The target is a SWIM zinc finger family protein from Chloroflexota.

Target sequence: MKPTDIKRLQKRSRVMRVTRVTPTTLVVYSRSNPQLQHIVTIEWDRRAGIRARCTCPWAQHGGAACSHVLAALNFLAAEKHRTISFWLNVDDARRQKHRVLTLRAGDGDVFITSRPADEEKAS

Starting binder sequence: KFKYITLIFKDFDFKAVKEKLKKSNNVYVFDDGWATLPFDGFQIFIIAIDGNITVIVVVPDDDPRDDKRRKDIAKAAKEVLEALKEKAKQ

In silico complex, binder last:
């Protein structure tokens, strides 16, 4: 089940804390509710697909691309010095003129555009 | 600020443990093979991926000076894992 408002979830994901505990498993929480943490697992498909799972209630009822998954993917991209954005429509993703990856959602895909991260003062 | 205790068990039959965990209160068991166990203000996640079981214990206080709390959590995690191993043999 895909989300209806990917922009809202993307905004929410940017303020979450993420810690990677294994190569494929990350812990995600919001600073506003730090006692409630969620586990995200990321699996890479050799055909350039991404599968993600989350322990949050929405994901447990078949939801895909929750804000916790988006936060985990942002974190992994940042480790490789990449910035990513999320799209519900492949044509919108392709208009960005960047590499496009697919996040598998079961009932349709979410699309990810990846570009080099802007230079940062904190490096 | 949180610390995470992560334990990985290889070649563990999570399907056998899954059915026993479904009978416990406050345990969420999914077809994809994970559960959460509430424990006195902490969370314990049990995640099955590719035949491995990963247990993640979230310490809600990552202050190094709270060593007693961390020891209590580690003991609880070991007790959960021993219970899982025992039930898996049945």
């Amino acid at each position: 089940m895909k989300p209806t408002d990917i922009k809202r979830l993307q905004k929410r994901s940017r303020v979450m804390r993420v810690t990677r505990v294994t190569p494929t498993t990350l812990v995600v929480y919001s600073r506003s509710n730090p006692q409630l943490q969620h586990i995200v697992t990321i699996e890479w498909d050799r055909r350039a697909g991404i599968r993600a799972r989350c322990t949050c209630p929405w994901a447990q009822h078949g939801g895909a691309a929750c804000s916790h998954v988006l936060a985990a993917l942002n974190f992994l991209a940042a480790e490789k010095h990449r910035t990513i954005s999320f799209w519900l429509n492949v044509d919108d993703a392709r208009r960005q003129k960047h590499r496009v990856l697919t996040l598998r959602a079961g009932d349709g895909d979410v699309f990810i555009t990846s570009r080099p991260a802007d230079e940062e003062k904190a490096s | 600020k949180f610390k995470y205790i992560t334990l990985i068990f290889k070649d563990f039959d999570f399907k056998a443990v899954k059915e026993k965990l479904k009978k416990s209160n406050n345990v969420y068991v999914f077809d994809d093979g994970w559960a959460t166990l509430p424990f006195d203000g902490f969370q314990i996640f049990i995640i099955a991926i590719d035949g491995n079981i990963t247990v993640i214990v979230v310490v809600p206080d990552d202050d190094p000076r709270d060593d007693k709390r961390r020891k209590d959590i580690a003991k609880a995690a070991k007790e959960v894992l021993e219970a899982l191993k025992e039930k898996a043999k049945q």

None of these binders has been made or tested, and every structure and binding effect is a prediction.

The predicted verdict on Y4L/F30L/A48E in the binder is that binding worsens relative to the starting design. In that design, Y4 lies against the target's T19, V21, V27 and Q37 and hydrogen-bonds to Q37, while F30 rests on the target's Q60 and A48 grazes its R53. The variant cannot be placed reliably on the target, so its contacts are unknown. Losing aromatic rings is a plausible cause, but this variant cannot separate the three mutations.

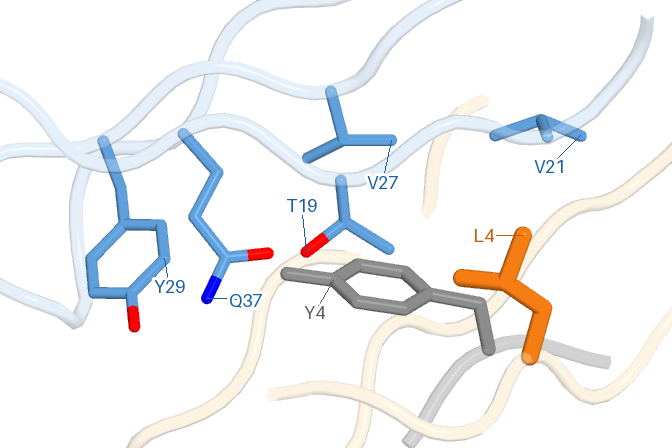
Y4L near the target's T19, V21, V27, Y29 and Q37, with the old side chain in gray, the new one in orange and target residues in blue. In every panel, a dashed line is a polar contact in that particular model; only those that persist from model to model count as bonds in the text.

Y4L on its own is flagged as probably looser than the starting design in its predicted binding. Again no dependable binding mode emerges. Leucine keeps a hydrophobic side chain on the binder's first strand, but it is shorter than tyrosine and has no hydroxyl. The likely reading is that this spot needs both a ring to cover the target's valines and a polar tip to meet its Q37.

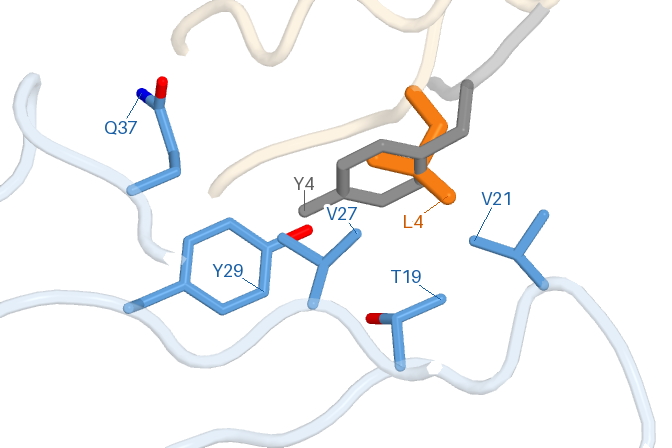
Y4L with the target's T19, V21, V27, Y29 and Q37.

Binding-wise, the F30Y/F45W/P60R variant is predicted to be impaired. In the starting binder, F30 meets the target's Q60, F45 sits against its I39 and T55, and P60 has no lasting contact. The variant's position on the target is too uncertain to read. Larger rings may crowd the interface, or removing the proline may alter the fifth strand, but neither cause is isolated.

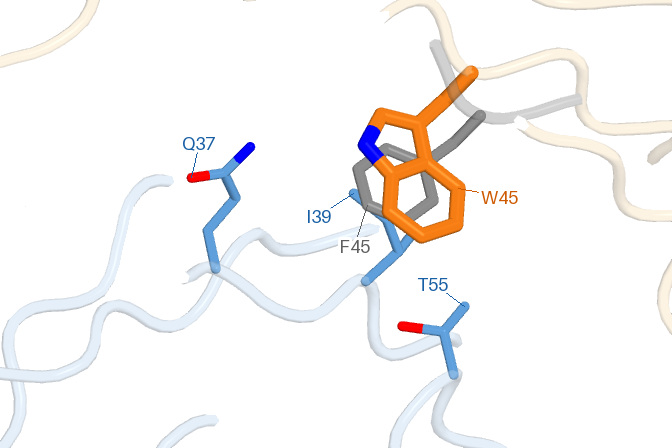
F45W with the target's Q37, I39 and T55.

For P60L, the predicted call is reduced binding, so the starting design remains the best design so far. The binder's P60 makes no regular contact with the target, and the leucine variant has no reliable placement, so contacts do not explain the result. Proline restricts the backbone, and since both variants that replace it fare worse, it may help shape the fifth strand.

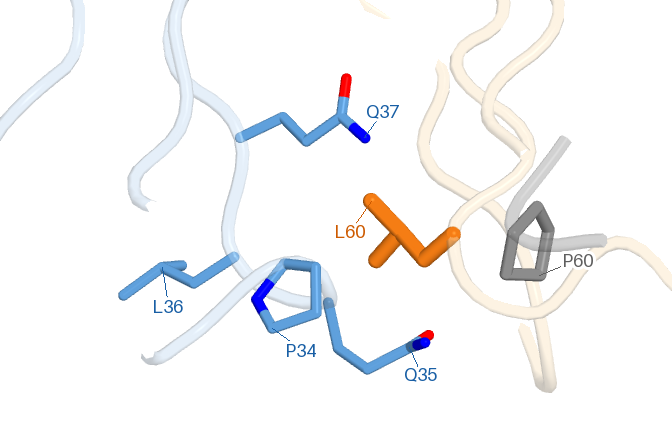
P60L, with the variant laid onto the earlier design's pose, beside the target's P34, Q35, L36 and Q37.

With G33W, the predicted affinity of the binder for the target rises sharply. Glycine at this position in the third strand offers the target nothing, whereas tryptophan lies against the target's R53, C54 and T55. A broad indole ring suits the flat guanidinium group and long aliphatic stem of an arginine, and the newly covered surface probably accounts for the gain.

The surroundings adjust as well. The binder's W34 leaves the target's T41 and reaches Q60, and the binder's I49 picks up the target's E43. The binder's D32 gives up its salt bridge to R53, and Y4 no longer rests against Q37, though it keeps the hydrogen bond. G33W is carried forward.

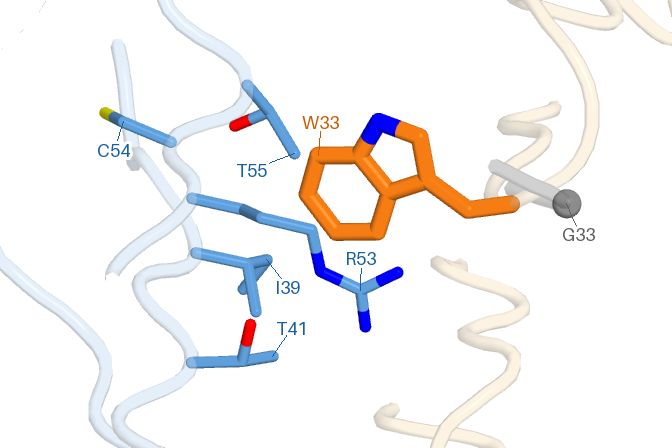
G33W with the target's I39, T41, R53, C54 and T55.

The verdict on adding I49D/T54N/K87A is improved predicted binding. The binder's I49, in the fourth strand, had been a hydrophobic side chain among the target's polar T24, T41 and E43. Aspartate stays against T41, hydrogen-bonds to T24 and T25, and forms a salt bridge with the target's R53. On the fifth strand, the binder's T54 only brushed the target's T22, whereas N54 hydrogen-bonds to T25. Position 87, in the second helix, is out of contact before and after.

The binder's F30 and W34 slip away from the target's Q60, and an unfavorable approach between the binder's D50 and the target's E43 disappears. Better polar pairing is the likely benefit, although the mutations' shares are not separated here. All three join G33W in the best design so far.

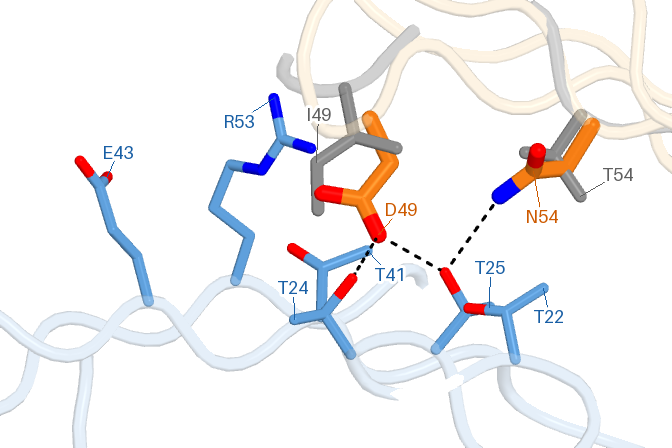
I49D and T54N with the target's T22, T24, T25, T41, E43 and R53.

P64K is flagged as a probable loosening of predicted binding against the best design so far. Neither proline nor lysine at this binder loop position keeps contact with the target, so the interface offers no explanation. The proline may stiffen the loop in a useful way.

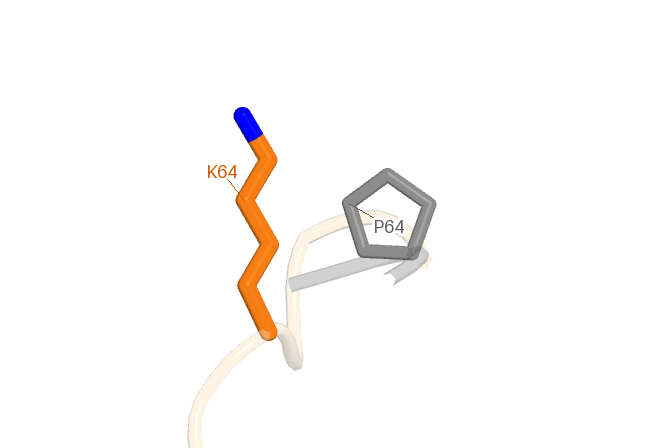
P64K, with the old binder laid onto the new pose and no target residue close enough to be drawn.

In binding terms, the Q43I variant is expected to be impaired. Position 43 of the binder, in the fourth strand, has no persistent target contact as glutamine or as isoleucine. The only change in contacts is that the binder's W34 returns to the target's Q60, which leaves the decline unexplained.

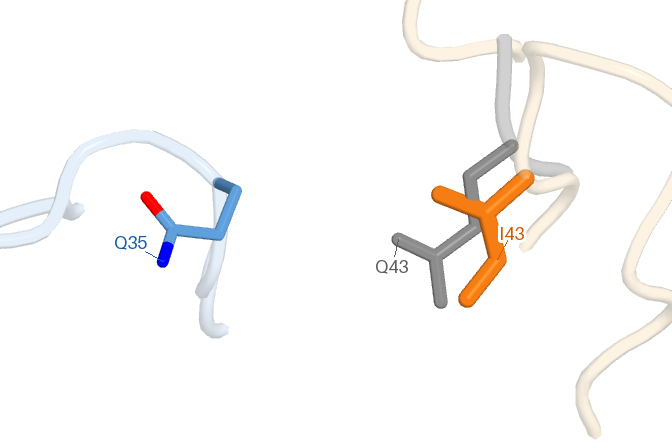
Q43I with the target's Q35.

The predicted call on V58T is that it reduces binding. The binder's V58, in the fifth strand, sits against the target's Q37, and threonine only skims that residue. The two side chains have nearly the same shape, but threonine trades a methyl for a hydroxyl that finds no hydrogen bond with the target. The binder's Y4 settles back against Q37, apparently without making up for the lost nonpolar contact.

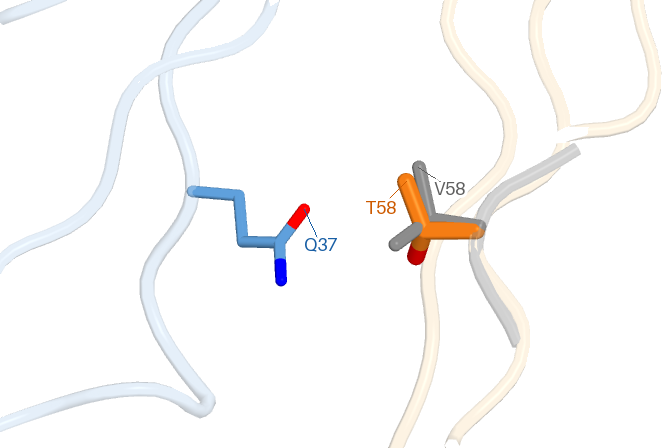
V58T with the target's Q37.

With Y4L/F30L/A48G, predicted affinity falls steeply, and the variant has no trustworthy position on the target. It removes the binder's Y4, which covers the target's T19, V21 and V27 and hydrogen-bonds to Q37, along with F30, by now only lightly touching Q60. The binder's A48 has a backbone hydrogen bond to the target's R53, which glycine could also make, though from a more flexible strand. Y4L is a likely contributor, given its effect alone on the starting design.

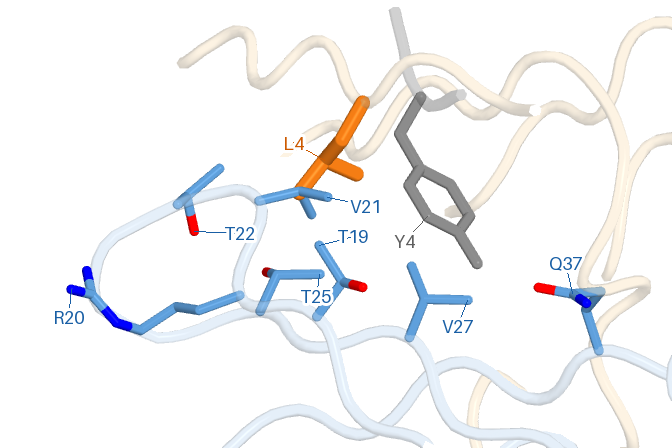
Y4L, with the variant laid onto the earlier design's pose, among the target's T19, R20, V21, T22, T25, V27 and Q37.

For K1R/F2M/I47V, the computed verdict is worsened binding. The binder's F2 spans the target's Y29, P34 and Q37, while methionine reaches only P34. R1 loses the faint contact that K1 had with Y29, and V47 still meets the target's I39 as I47 did. The binder's Y4 also loses its hydrogen bond to Q37, while W34 regains Q60. The losses cluster around the start of the first strand, which points to F2M without isolating it.

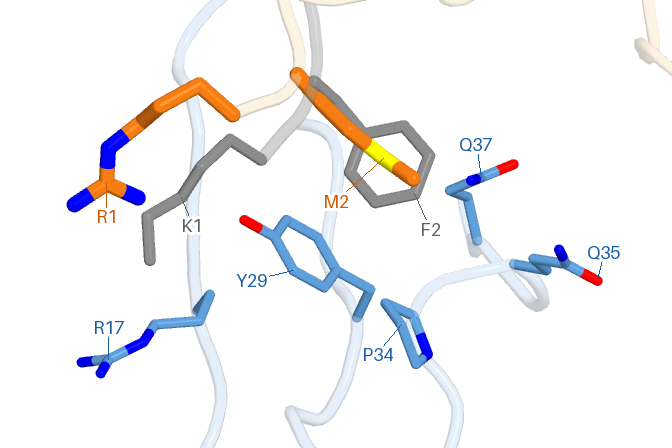
F2M and K1R with the target's R17, Y29, P34, Q35 and Q37.

A35I/V58L/I73A is flagged as probably much looser in predicted binding than the best design so far. The binder's positions 35 and 73 stay out of contact, and L58 still lies against the target's Q37. The main change is indirect: the binder's F2 comes away from the target's Y29, P34 and Q37, even as Y4 moves closer to Q37. A bulkier residue at 58 may displace F2, or the mutations in the third strand and second helix may disturb the binder's fold.

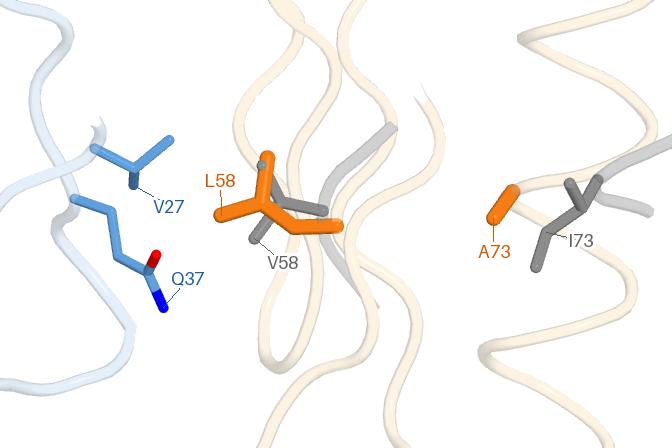
V58L and I73A with the target's V27 and Q37.

As for binding, the F2K variant is predicted to be severely impaired. Lysine holds none of phenylalanine's contacts with the target's Y29, P34 and Q37, and the binder's Y4 loses both V27 and its hydrogen bond to Q37. New contacts, from the binder's T6 to the target's V21 and from F30 and W34 to Q60, do not compensate. A tyrosine and a proline are good partners for an aromatic ring, so F2 probably anchors this end of the strand and keeps Y4 in place.

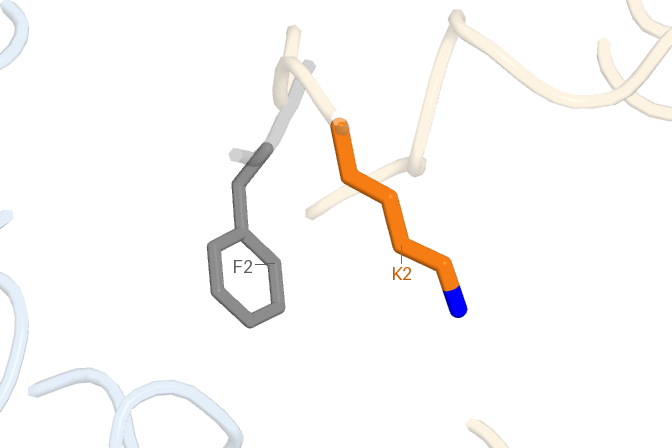
F2K, with the old binder laid onto the new pose and no target residue near enough to be drawn.

D49T draws a predicted call of reduced binding. The aspartate's hydrogen bonds to the target's T24 and T25 and its salt bridge with R53 give way to glancing contacts, as threonine is uncharged and reaches less far. The binder's D50 gains a hydrogen bond to T24 but again approaches the target's like-charged E43. This single mutation supports the inference that the carboxylate at 49 contributes to the earlier gain from I49D/T54N/K87A.

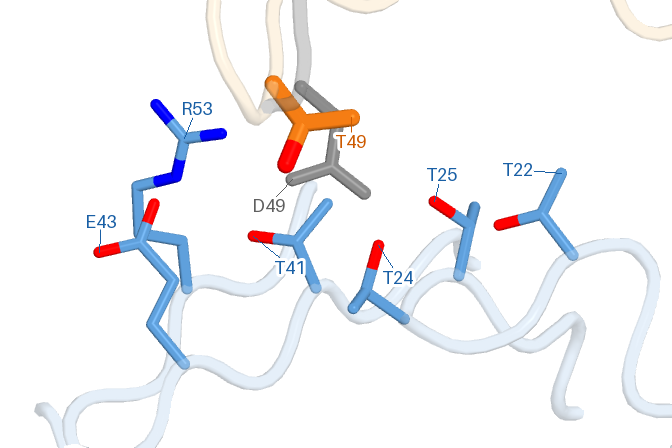
D49T with the target's T22, T24, T25, T41, E43 and R53.

With F2P/F30I/I47V, the binder's modelled affinity drops. Proline at 2 keeps only the target's Y29, while I30 rests against Q60 and V47 stays on I39. The binder's Y4 lets go of V27 and switches its hydrogen bond from Q37 to the backbone of the target's R20, and the binder's T6 and W34 reach V21 and Q60, respectively. The mutations are not separated, but as with methionine and lysine, replacing F2 coincides with Y4 losing its bond to Q37.

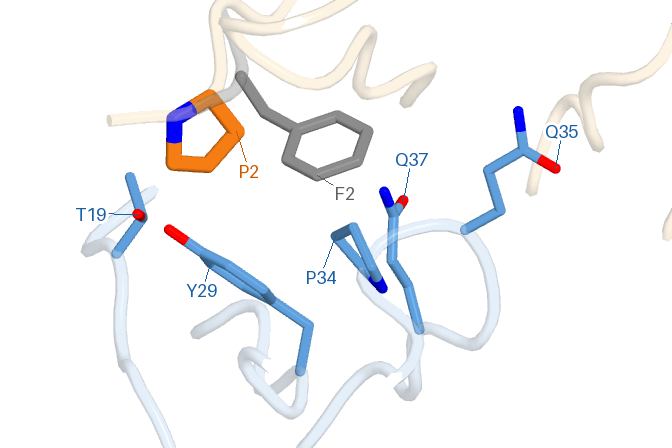
F2P with the target's T19, Y29, P34, Q35 and Q37.

The predicted verdict on N54H is that binding worsens greatly. The binder's N54 hydrogen-bonds to the target's T25, and with histidine no convincing arrangement of the complex is found. Histidine can form hydrogen bonds too, but its ring is bulkier and holds the polar atoms differently. Since the smaller threonine was accommodated here without that bond, crowding is a plausible cause.

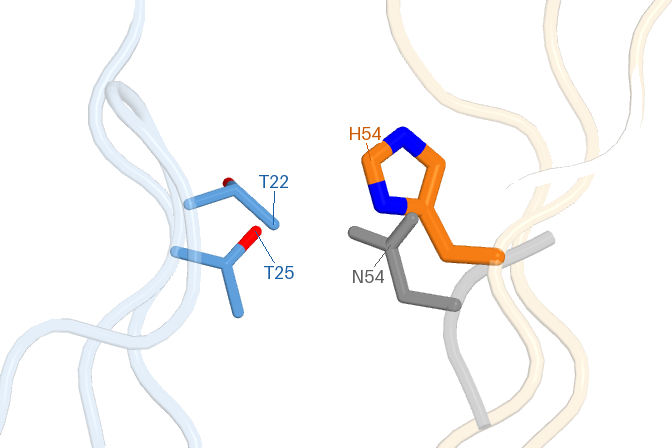
N54H with the target's T22 and T25.

F45W/D50Q/V58L is flagged as probably looser, by prediction, than the best design so far. The binder's F45 lies against the target's Q37 and I39, whereas tryptophan keeps I39 and exchanges Q37 for T55. Q50 just reaches the target's T24, which D50 did not, and L58 stays on Q37. Elsewhere in the binder, F2 loses Q37, Y4 loses its hydrogen bond to it, and D49 loses its bond to T25. Both V58L variants thus pull F2 off Q37, which suggests little spare room there, although V58L is never tried alone.

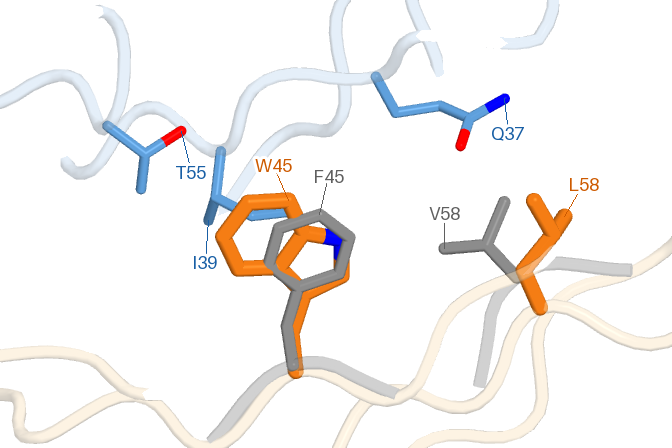
F45W and V58L with the target's Q37, I39 and T55.

The best design overall is the starting binder with G33W/I49D/T54N/K87A. Its interface is modelled with confidence, and it is predicted to bind far better than the starting design.

Final binder sequence: KFKYITLIFKDFDFKAVKEKLKKSNNVYVFDDWWATLPFDGFQIFIIADDGNINVIVVVPDDDPRDDKRRKDIAKAAKEVLEALKEAAKQ

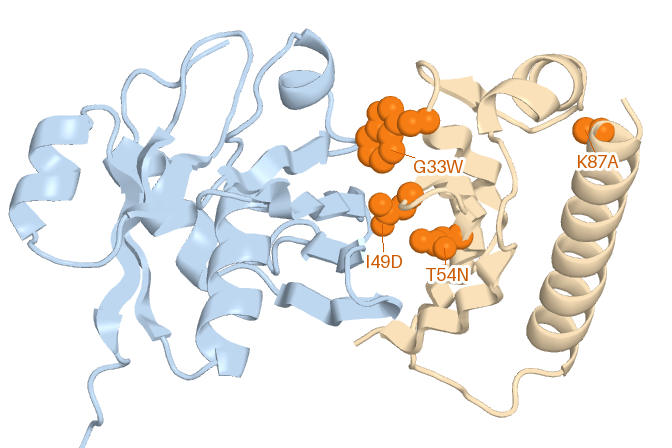
The whole final complex, with the target in pale blue, the binder in pale orange and the side chains that differ from the start as orange spheres.

For this target, the predictions favor aromatic anchors at binder positions 2, 4 and 33: phenylalanine against the target's Y29, P34 and Q37, tyrosine across T19, V21 and V27 with a hydrogen bond to Q37, and tryptophan over R53, C54 and T55. Between them, the binder's F45, I47, I56 and V58 give nonpolar cover to the target's V21, Q37 and I39, and its W34 adds contact with T55. The polar patch of the target's T24, T25 and R53 is best served by aspartate at 49 and asparagine at 54, next to the backbone hydrogen bond from the binder's A48 to R53.

The predictions argue against removing the rings at binder positions 2 and 4, dropping the charge at 49, or placing histidine at 54 or threonine at 58. Larger side chains at 45 and 58 also look unfavorable, though they appear only alongside other mutations. Extra contact with the target's Q60 does not rescue the weaker variants. The binder's Q43, P60 and P64 are best left alone, as replacing each lowers predicted binding even though none holds the target directly.